Minibinder mutations against a hydroxymyristoyl-ACP dehydratase

The target is hydroxymyristoyl-ACP dehydratase from Syntrophaceae.

Target sequence: MTSTSPGNKDFFAGTIFFDPADGIYADHFPGNPVVPGSLIVHAFLEAAARFGLDFPCRQLENFGFREFLAPGEYPFSLEVLADRIVCRLYEGSKTMVSGTIKK

Starting binder: MYRAKFTSKKGETIIIEVEVDEETGEVWISMDADSLEVIREVLRIILPKLREFAEKGLTMEELVELIREEFIVEASDETLAKILKYLKYGRAR

Predicted complex (target, then binder):
Amino acid sequence: MTSTSPGNKDFFAGTIFFDPADGIYADHFPGNPVVPGSLIVHAFLEAAARFGLDFPCRQLENFGFREFLAPGEYPFSLEVLADRIVCRLYEGSKTMVSGTIKK
Amino acid sequence: MYRAKFTSKKGETIIIEVEVDEETGEVWISMDADSLEVIREVLRIILPKLREFAEKGLTMEELVELIREEFIVEASDETLAKILKYLKYGRAR
């Protein structure tokens, strides 16, 4: 991911990899694995911690799962606002998952 | 909406809420705890149980038992099962 603006501390981006070999997909569905929402949420929390964004937030709000997500590598962004972090996971130009980390 | 309070063995609490749009199958997940670290630690306990559930073909009742071994959950078995279902599958259908 090379689109992160230099010096912009309000916007962070990268990729998240959901390994197709993960056993969590074994039952859902054979031949058509789907990434659990809880695994996606965990990935955002890990990303926020890695960027040092673990300030006085304590809520995850309205993480919505609009589409089934196959395993693989997906770009994500964390947009830091005054009182919240907006999380987005993308496939191409489409937002597959969105949600908010807030105080 | 399905909502439950989980208390870990360390005494840390998290509230997990799941809202489902039955027409679209969309699911929204919300969580509230004393800190993001608590939420992250709780997920680090729950996710391996979901993995075991999938890998071993456990019943939902067995998954509920695995979760109750790690947490005091202030909800019925039925409500807890719904929350775990949506945490595992991420959509209603």
């Amino acid at each position: 991911m090379t689109s992160t603006s230099p010096g912009n501390k309000d916007f962070f981006a990268g990729t998240i990899f959901f390994d197709p070999a993960d056993g969590i997909y074994a039952d859902h569905f054979p031949g058509n694995p789907v990434v659990p929402g809880s695994l996606i949420v965990h990935a955002f929390l890990e990303a926020a911690a890695r960027f040092g964004l673990d300030f006085p937030c304590r809520q995850l709000e309205n993480f919505g799962f609009r589409e089934f997500l196959a395993p693989g590598e997906y770009p994500f962004s964390l947009e830091v606002l005054a009182d919240r972090i907006v999380c987005r996971l993308y496939e191409g130009s489409k937002t597959m998952v969105s949600g908010t980390i807030k105080k | 909406m399905y909502r439950a309070k989980f208390t870990s063995k360390k005494g840390e609490t998290i509230i997990i809420e799941v809202e489902v749009d039955e027409e679209t199958g969309e699911v929204w997940i919300s969580m509230d705890a004393d800190s993001l670290e608590v939420i992250r630690e709780v997920l680090r306990i729950i996710l391996p149980k979901l993995r075991e559930f999938a890998e071993k073909g456990l019943t939902m009742e067995e998954l509920v038992e695995l979760i109750r071994e790690e947490f005091i959950v202030e909800a019925s078995d039925e409500t807890l099962a719904k929350i775990l279902k949506y945490l595992k599958y991420g959509r209603a259908r």

The structures here are computed models, so every effect on binding is a prediction and not a measurement.

1. Ala33Glu scores below the starting design, our first baseline. Ala33 sits in a binder loop, where its backbone hydrogen bonds to target Arg58. Glutamate only grazes target Cys57 and Arg58, and the binder also loses Asp32's salt bridge and Leu36's backbone bond to that pair. The larger, charged side chain probably dislodges the loop, and it is not kept.

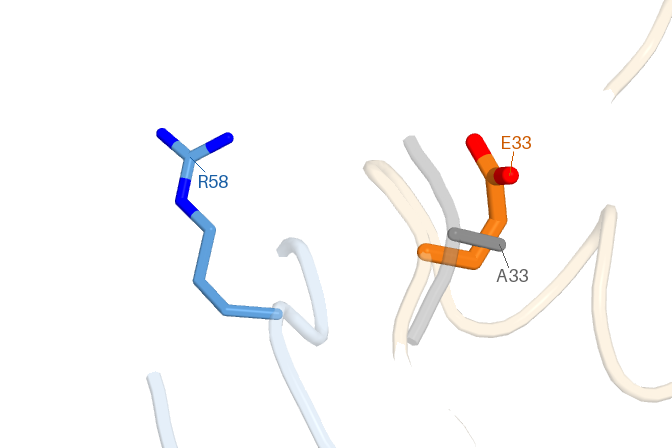
Ala33Glu beside target Arg58, with the old side chain in gray, the new one in orange and the target in blue. The close-ups each come from a single predicted structure, whose polar contacts are dashed; some don't hold up in repeat predictions, and the text doesn't count them.

2. Leu50Phe with Lys88Tyr gives a predicted gain. In the binder's first helix, Phe50 rests against target Ile24, which leucine hardly reached. In the third helix, Tyr88 keeps lysine's hydrogen bond to the target Ile24 backbone and trades a salt bridge with target Asp27 for packing against target His28 and Pro36. The rings may cover this patch better, though neither mutation is tested alone. Both join the baseline.

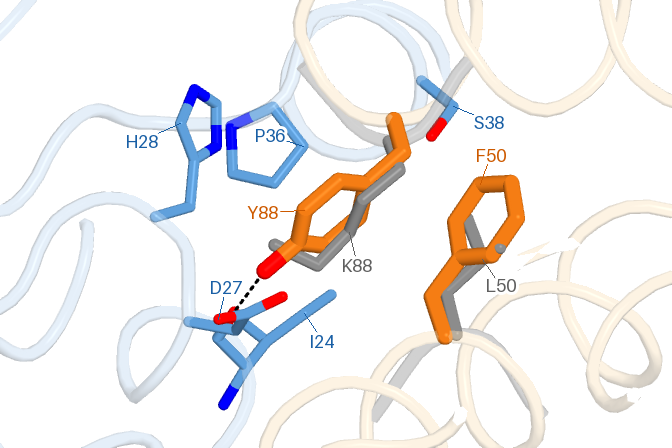
Leu50Phe and Lys88Tyr with target Ile24, Asp27, His28, Pro36 and Ser38.

3. Arg44Ile is predicted to weaken binding. From the first helix, arginine lies against target His42 and forms a salt bridge with target Glu46. Isoleucine is short and uncharged, so it just brushes the histidine and cannot pair with the glutamate, which likely explains the loss. Arginine stays.

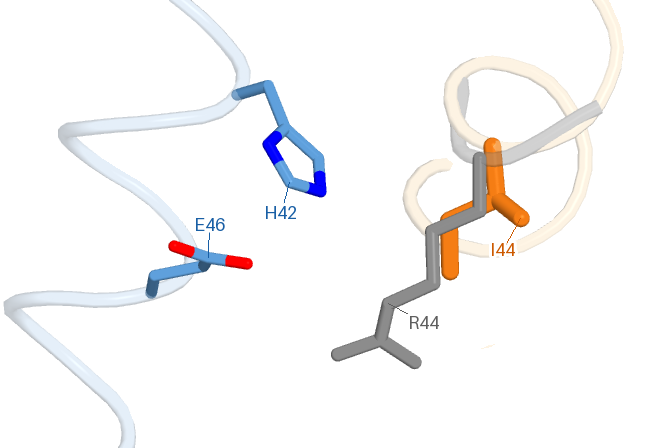
Arg44Ile with target His42 and Glu46.

4. Asp32Asn leaves predicted affinity about level. This position on the binder's third strand gives up its salt bridge with target Arg58 but gains a hydrogen bond to target Gln59, which it already touches. One polar contact seems to offset the other, and the baseline is unchanged.

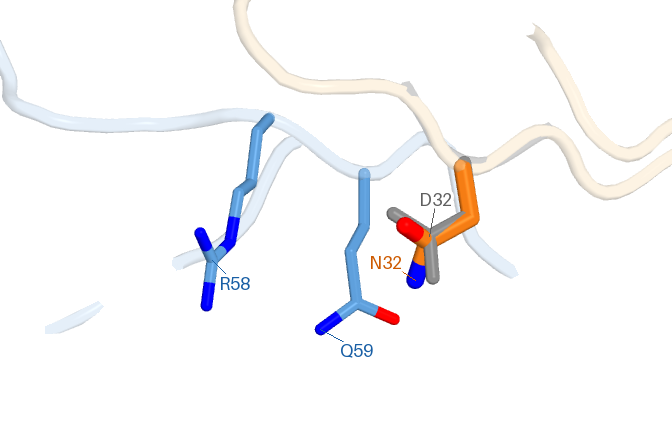
Asp32Asn with target Arg58 and Gln59.

5. Val27Gly plus Glu55Asn is expected to hurt. On the third strand, glycine retains the backbone bond to target Phe65, while asparagine in the first helix adds a hydrogen bond to the backbone of target Gly23. These contacts do not explain the result. Glycine may loosen the strand, or the packing lost by binder Arg51 and Ala54 may matter. The pair is dropped.

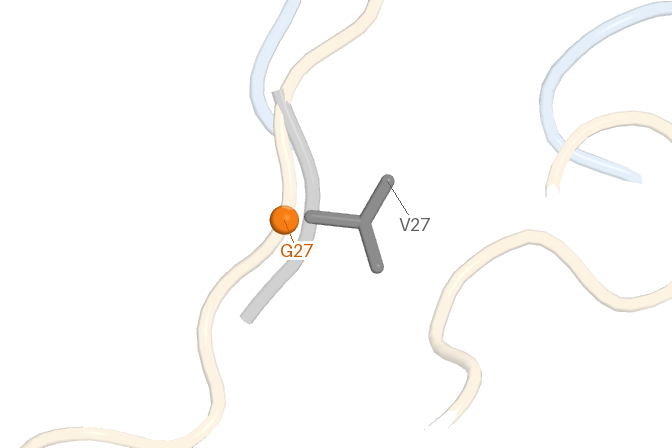
Val27Gly, with no target residue near enough to draw.

6. With Glu55Lys and Tyr88Met, predicted affinity is lower. Lysine touches target Gly23 as glutamate did. Methionine, however, loses the hydrogen bond to the target Ile24 backbone and only skims target His28 and Pro36. That makes removal of the ring the likelier cause, although the charge reversal could contribute. Neither mutation is kept.

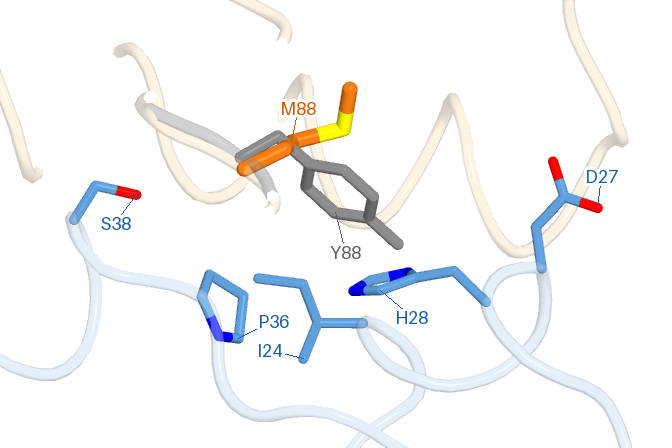
Tyr88Met with target Ile24, Asp27, His28, Pro36 and Ser38.

7. Ala33Ile scores far below the baseline. Isoleucine holds the loop's backbone bond to target Arg58 and adds packing against target Cys57, Arg58 and Leu60. Yet binder Asp32 loses its salt bridge and binder Leu36 its backbone bond, just as in round 1. Extra bulk here, whether charged or greasy, appears to displace the neighbors, so alanine remains.

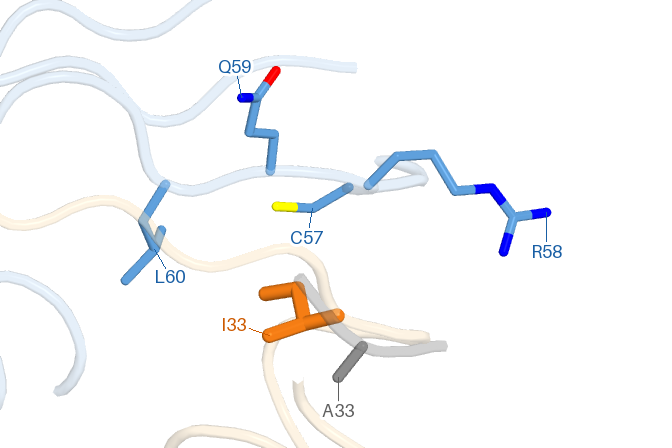
Ala33Ile with target Cys57, Arg58, Gln59 and Leu60.

8. Asp32Glu is predicted to strengthen binding. Both acids reach from the third strand to form a salt bridge with target Arg58 and lie against target Gln59, so the contacts show no clear reason for the difference. The extra methylene may let the charges meet with less strain. Glu32 enters the baseline alongside Phe50 and Tyr88.

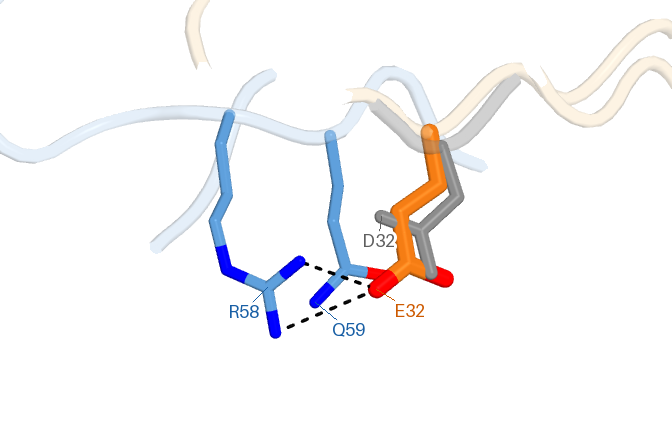
Asp32Glu with target Arg58 and Gln59.

9. Leu43Tyr together with Leu47Trp brings a large predicted loss. Both leucines face target His42 from the first helix. Tyrosine adds a hydrogen bond to the target Ser38 backbone, and tryptophan shifts toward target Ile24 and Pro36. Meanwhile, binder Ile39 leaves target Leu45 and binder Arg44 loses its salt bridge. The big rings may wedge the helix out of place, and both leucines stay.

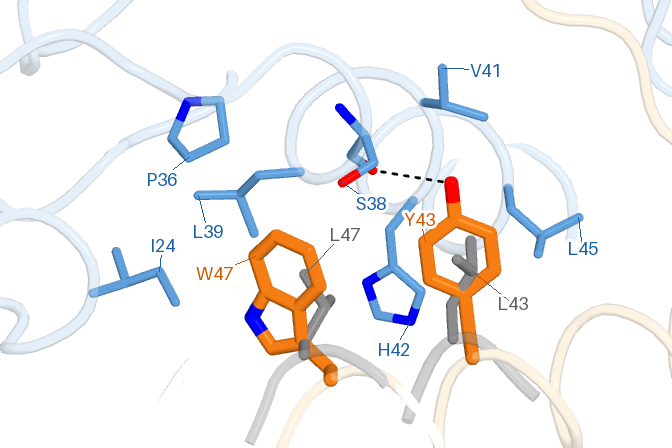
Leu43Tyr and Leu47Trp with target Ile24, Pro36, Ser38, Leu39, Val41, His42 and Leu45.

10. Ile39Leu is expected to hurt badly. In the first helix, isoleucine spans target Leu45 and Leu60, whereas leucine keeps only Leu60. Binder Leu36 also loses some packing, and binder Glu32 its salt bridge. Since the two side chains are isomers, the fit probably depends on where they branch. Isoleucine is retained.

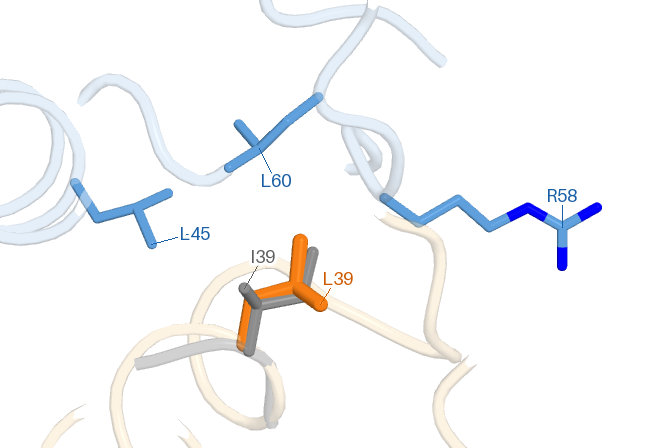
Ile39Leu with target Leu45, Arg58 and Leu60.

11. For Ser30Lys, predicted affinity is much lower. Serine, on the third strand, hydrogen bonds to both the backbone and side chain of target Asn62. Lysine makes neither bond and lies against target Glu61 instead. Binder Ile29's backbone bond to target Asn62 goes too, as does binder Glu32's salt bridge, suggesting that the strand pairing is disturbed. The baseline stands.

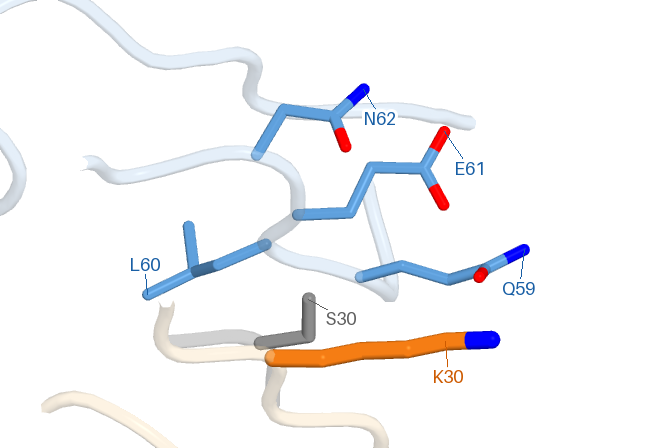
Ser30Lys with target Gln59, Leu60, Glu61 and Asn62.

12. Ser30Asn combined with Gly90Ala scores below the baseline. Asparagine keeps the bond to the target Asn62 backbone but misses its side chain, and binder Ile29 again loses its bond to that residue. Alanine, in the binder's C-terminal loop, gains packing against target Phe65. Given round 11, losing serine is a plausible cause, but the two effects cannot be separated. Both mutations are discarded.

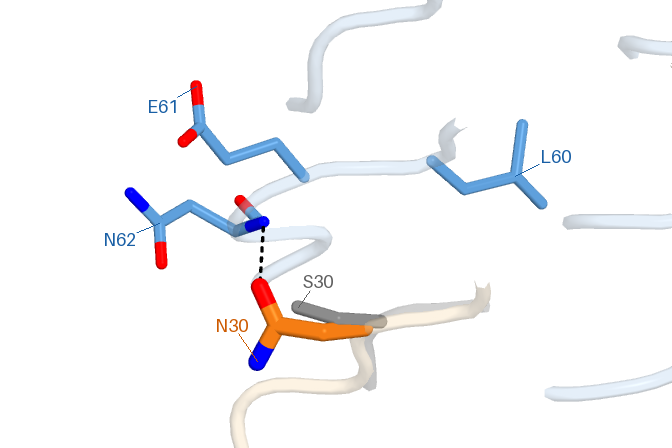
Ser30Asn with target Leu60, Glu61 and Asn62.

13. Met31Trp and Ile39Trp together are predicted to weaken binding sharply. The original residues converge on target Leu60 from the third strand and first helix. The tryptophans keep that contact, with binder Trp31 adding a backbone bond to target Gln59 and binder Trp39 reaching target Val41 and Ile101. However, binder Glu32 loses its hold on target Arg58 and Gln59. Two indoles likely overfill the space, and neither is carried forward.

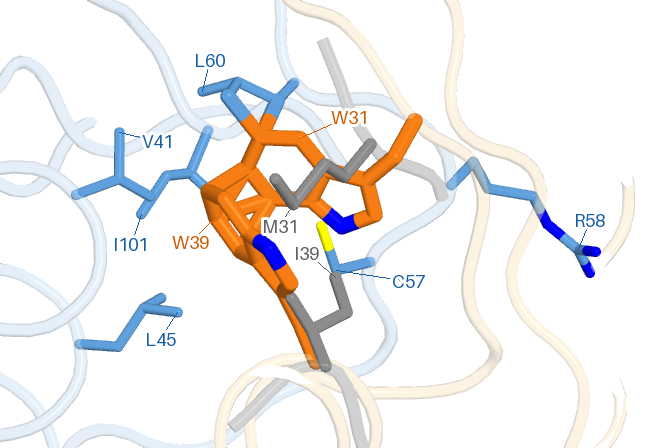
Met31Trp and Ile39Trp with target Val41, Leu45, Cys57, Arg58, Leu60 and Ile101.

14. Leu47Trp on its own produces a large predicted loss. This first-helix position still meets target Leu39 and His42 but swaps target Ser38 for Ile24, which binder Arg51 stops touching. So the tryptophan is costly even without round 9's tyrosine, presumably because it is too big for the site. Leucine stays.

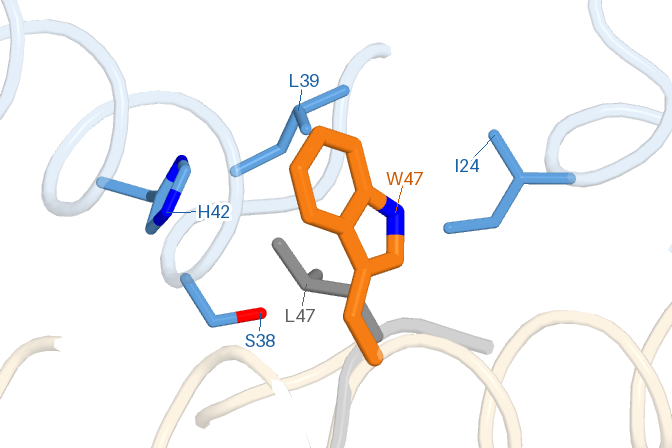
Leu47Trp with target Ile24, Ser38, Leu39 and His42.

15. Val27Ala with Ile39Arg scores far below the baseline. Binder position 27 makes only glancing contact before and after. Arginine abandons target Leu45 and Leu60 to hydrogen bond with the backbone of target Cys57 and Arg58, while the binder's third strand loses bonds to target Asn62 and Arg58. A charge at this hydrophobic site is the likelier culprit, though it is not isolated. The pair is set aside.

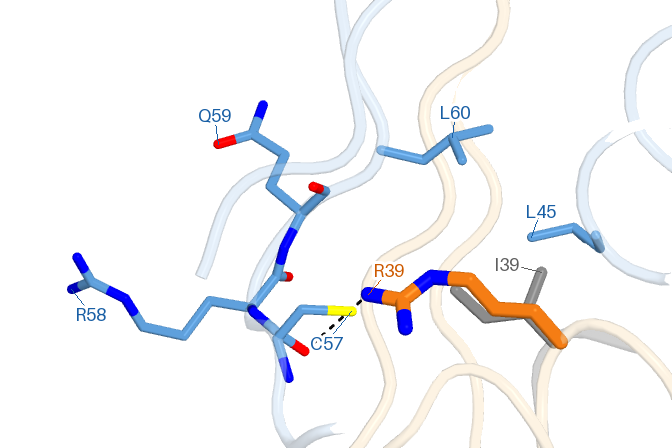
Ile39Arg with target Leu45, Cys57, Arg58, Gln59 and Leu60.

16. Asp34Glu makes essentially no predicted difference. Either acid in this binder loop merely grazes target Arg58, so the added length seems to have little to act on. A salt bridge appears between binder Glu26 and target Arg66 without evident benefit, and the baseline keeps aspartate.

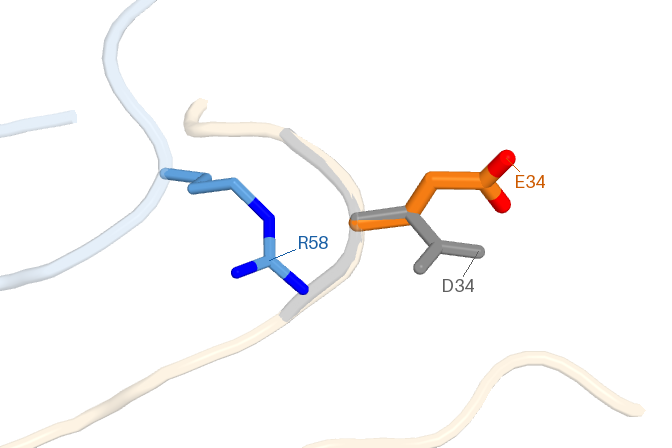
Asp34Glu with target Arg58.

The best design carries Asp32Glu, Leu50Phe and Lys88Tyr. It scores far above the start, and its interface is modeled with confidence.

Final binder: MYRAKFTSKKGETIIIEVEVDEETGEVWISMEADSLEVIREVLRIILPKFREFAEKGLTMEELVELIREEFIVEASDETLAKILKYLYYGRAR

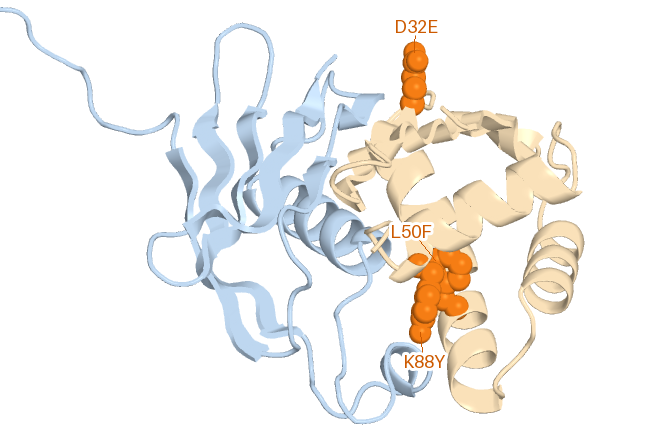
The final complex, with the target in pale blue, the binder in pale orange and the side chains changed from the start as orange spheres.

The predictions favor a binder whose third strand and following loop, from Ile29 to Ala33, pair backbone to backbone with the target between Arg58 and Phe63. Along that stretch, they prefer a small hydroxyl at binder position 30 for target Asn62, glutamate at 32 for target Arg58, and a small residue at 33.

On the binder's first helix, they favor medium aliphatic side chains: Ile39 against target Leu45 and Leu60, and Leu43 and Leu47 around target His42, with binder Arg44 supplying a positive charge for target Glu46. Aromatics are favored as a pair at binder positions 50 and 88, facing target Ile24, His28 and Pro36. Binder Leu36, Arg40, Arg51, Leu87 and Arg91 also carry the modeled interface, but their alternatives are untested.

The models argue against bulk at binder position 33, tryptophan at 47, and replacing Ser30 or Ile39, even with leucine in the latter case. Check the neighbors whenever you enlarge a side chain, because several mutations here gain contacts of their own while nearby interactions disappear and predicted affinity falls.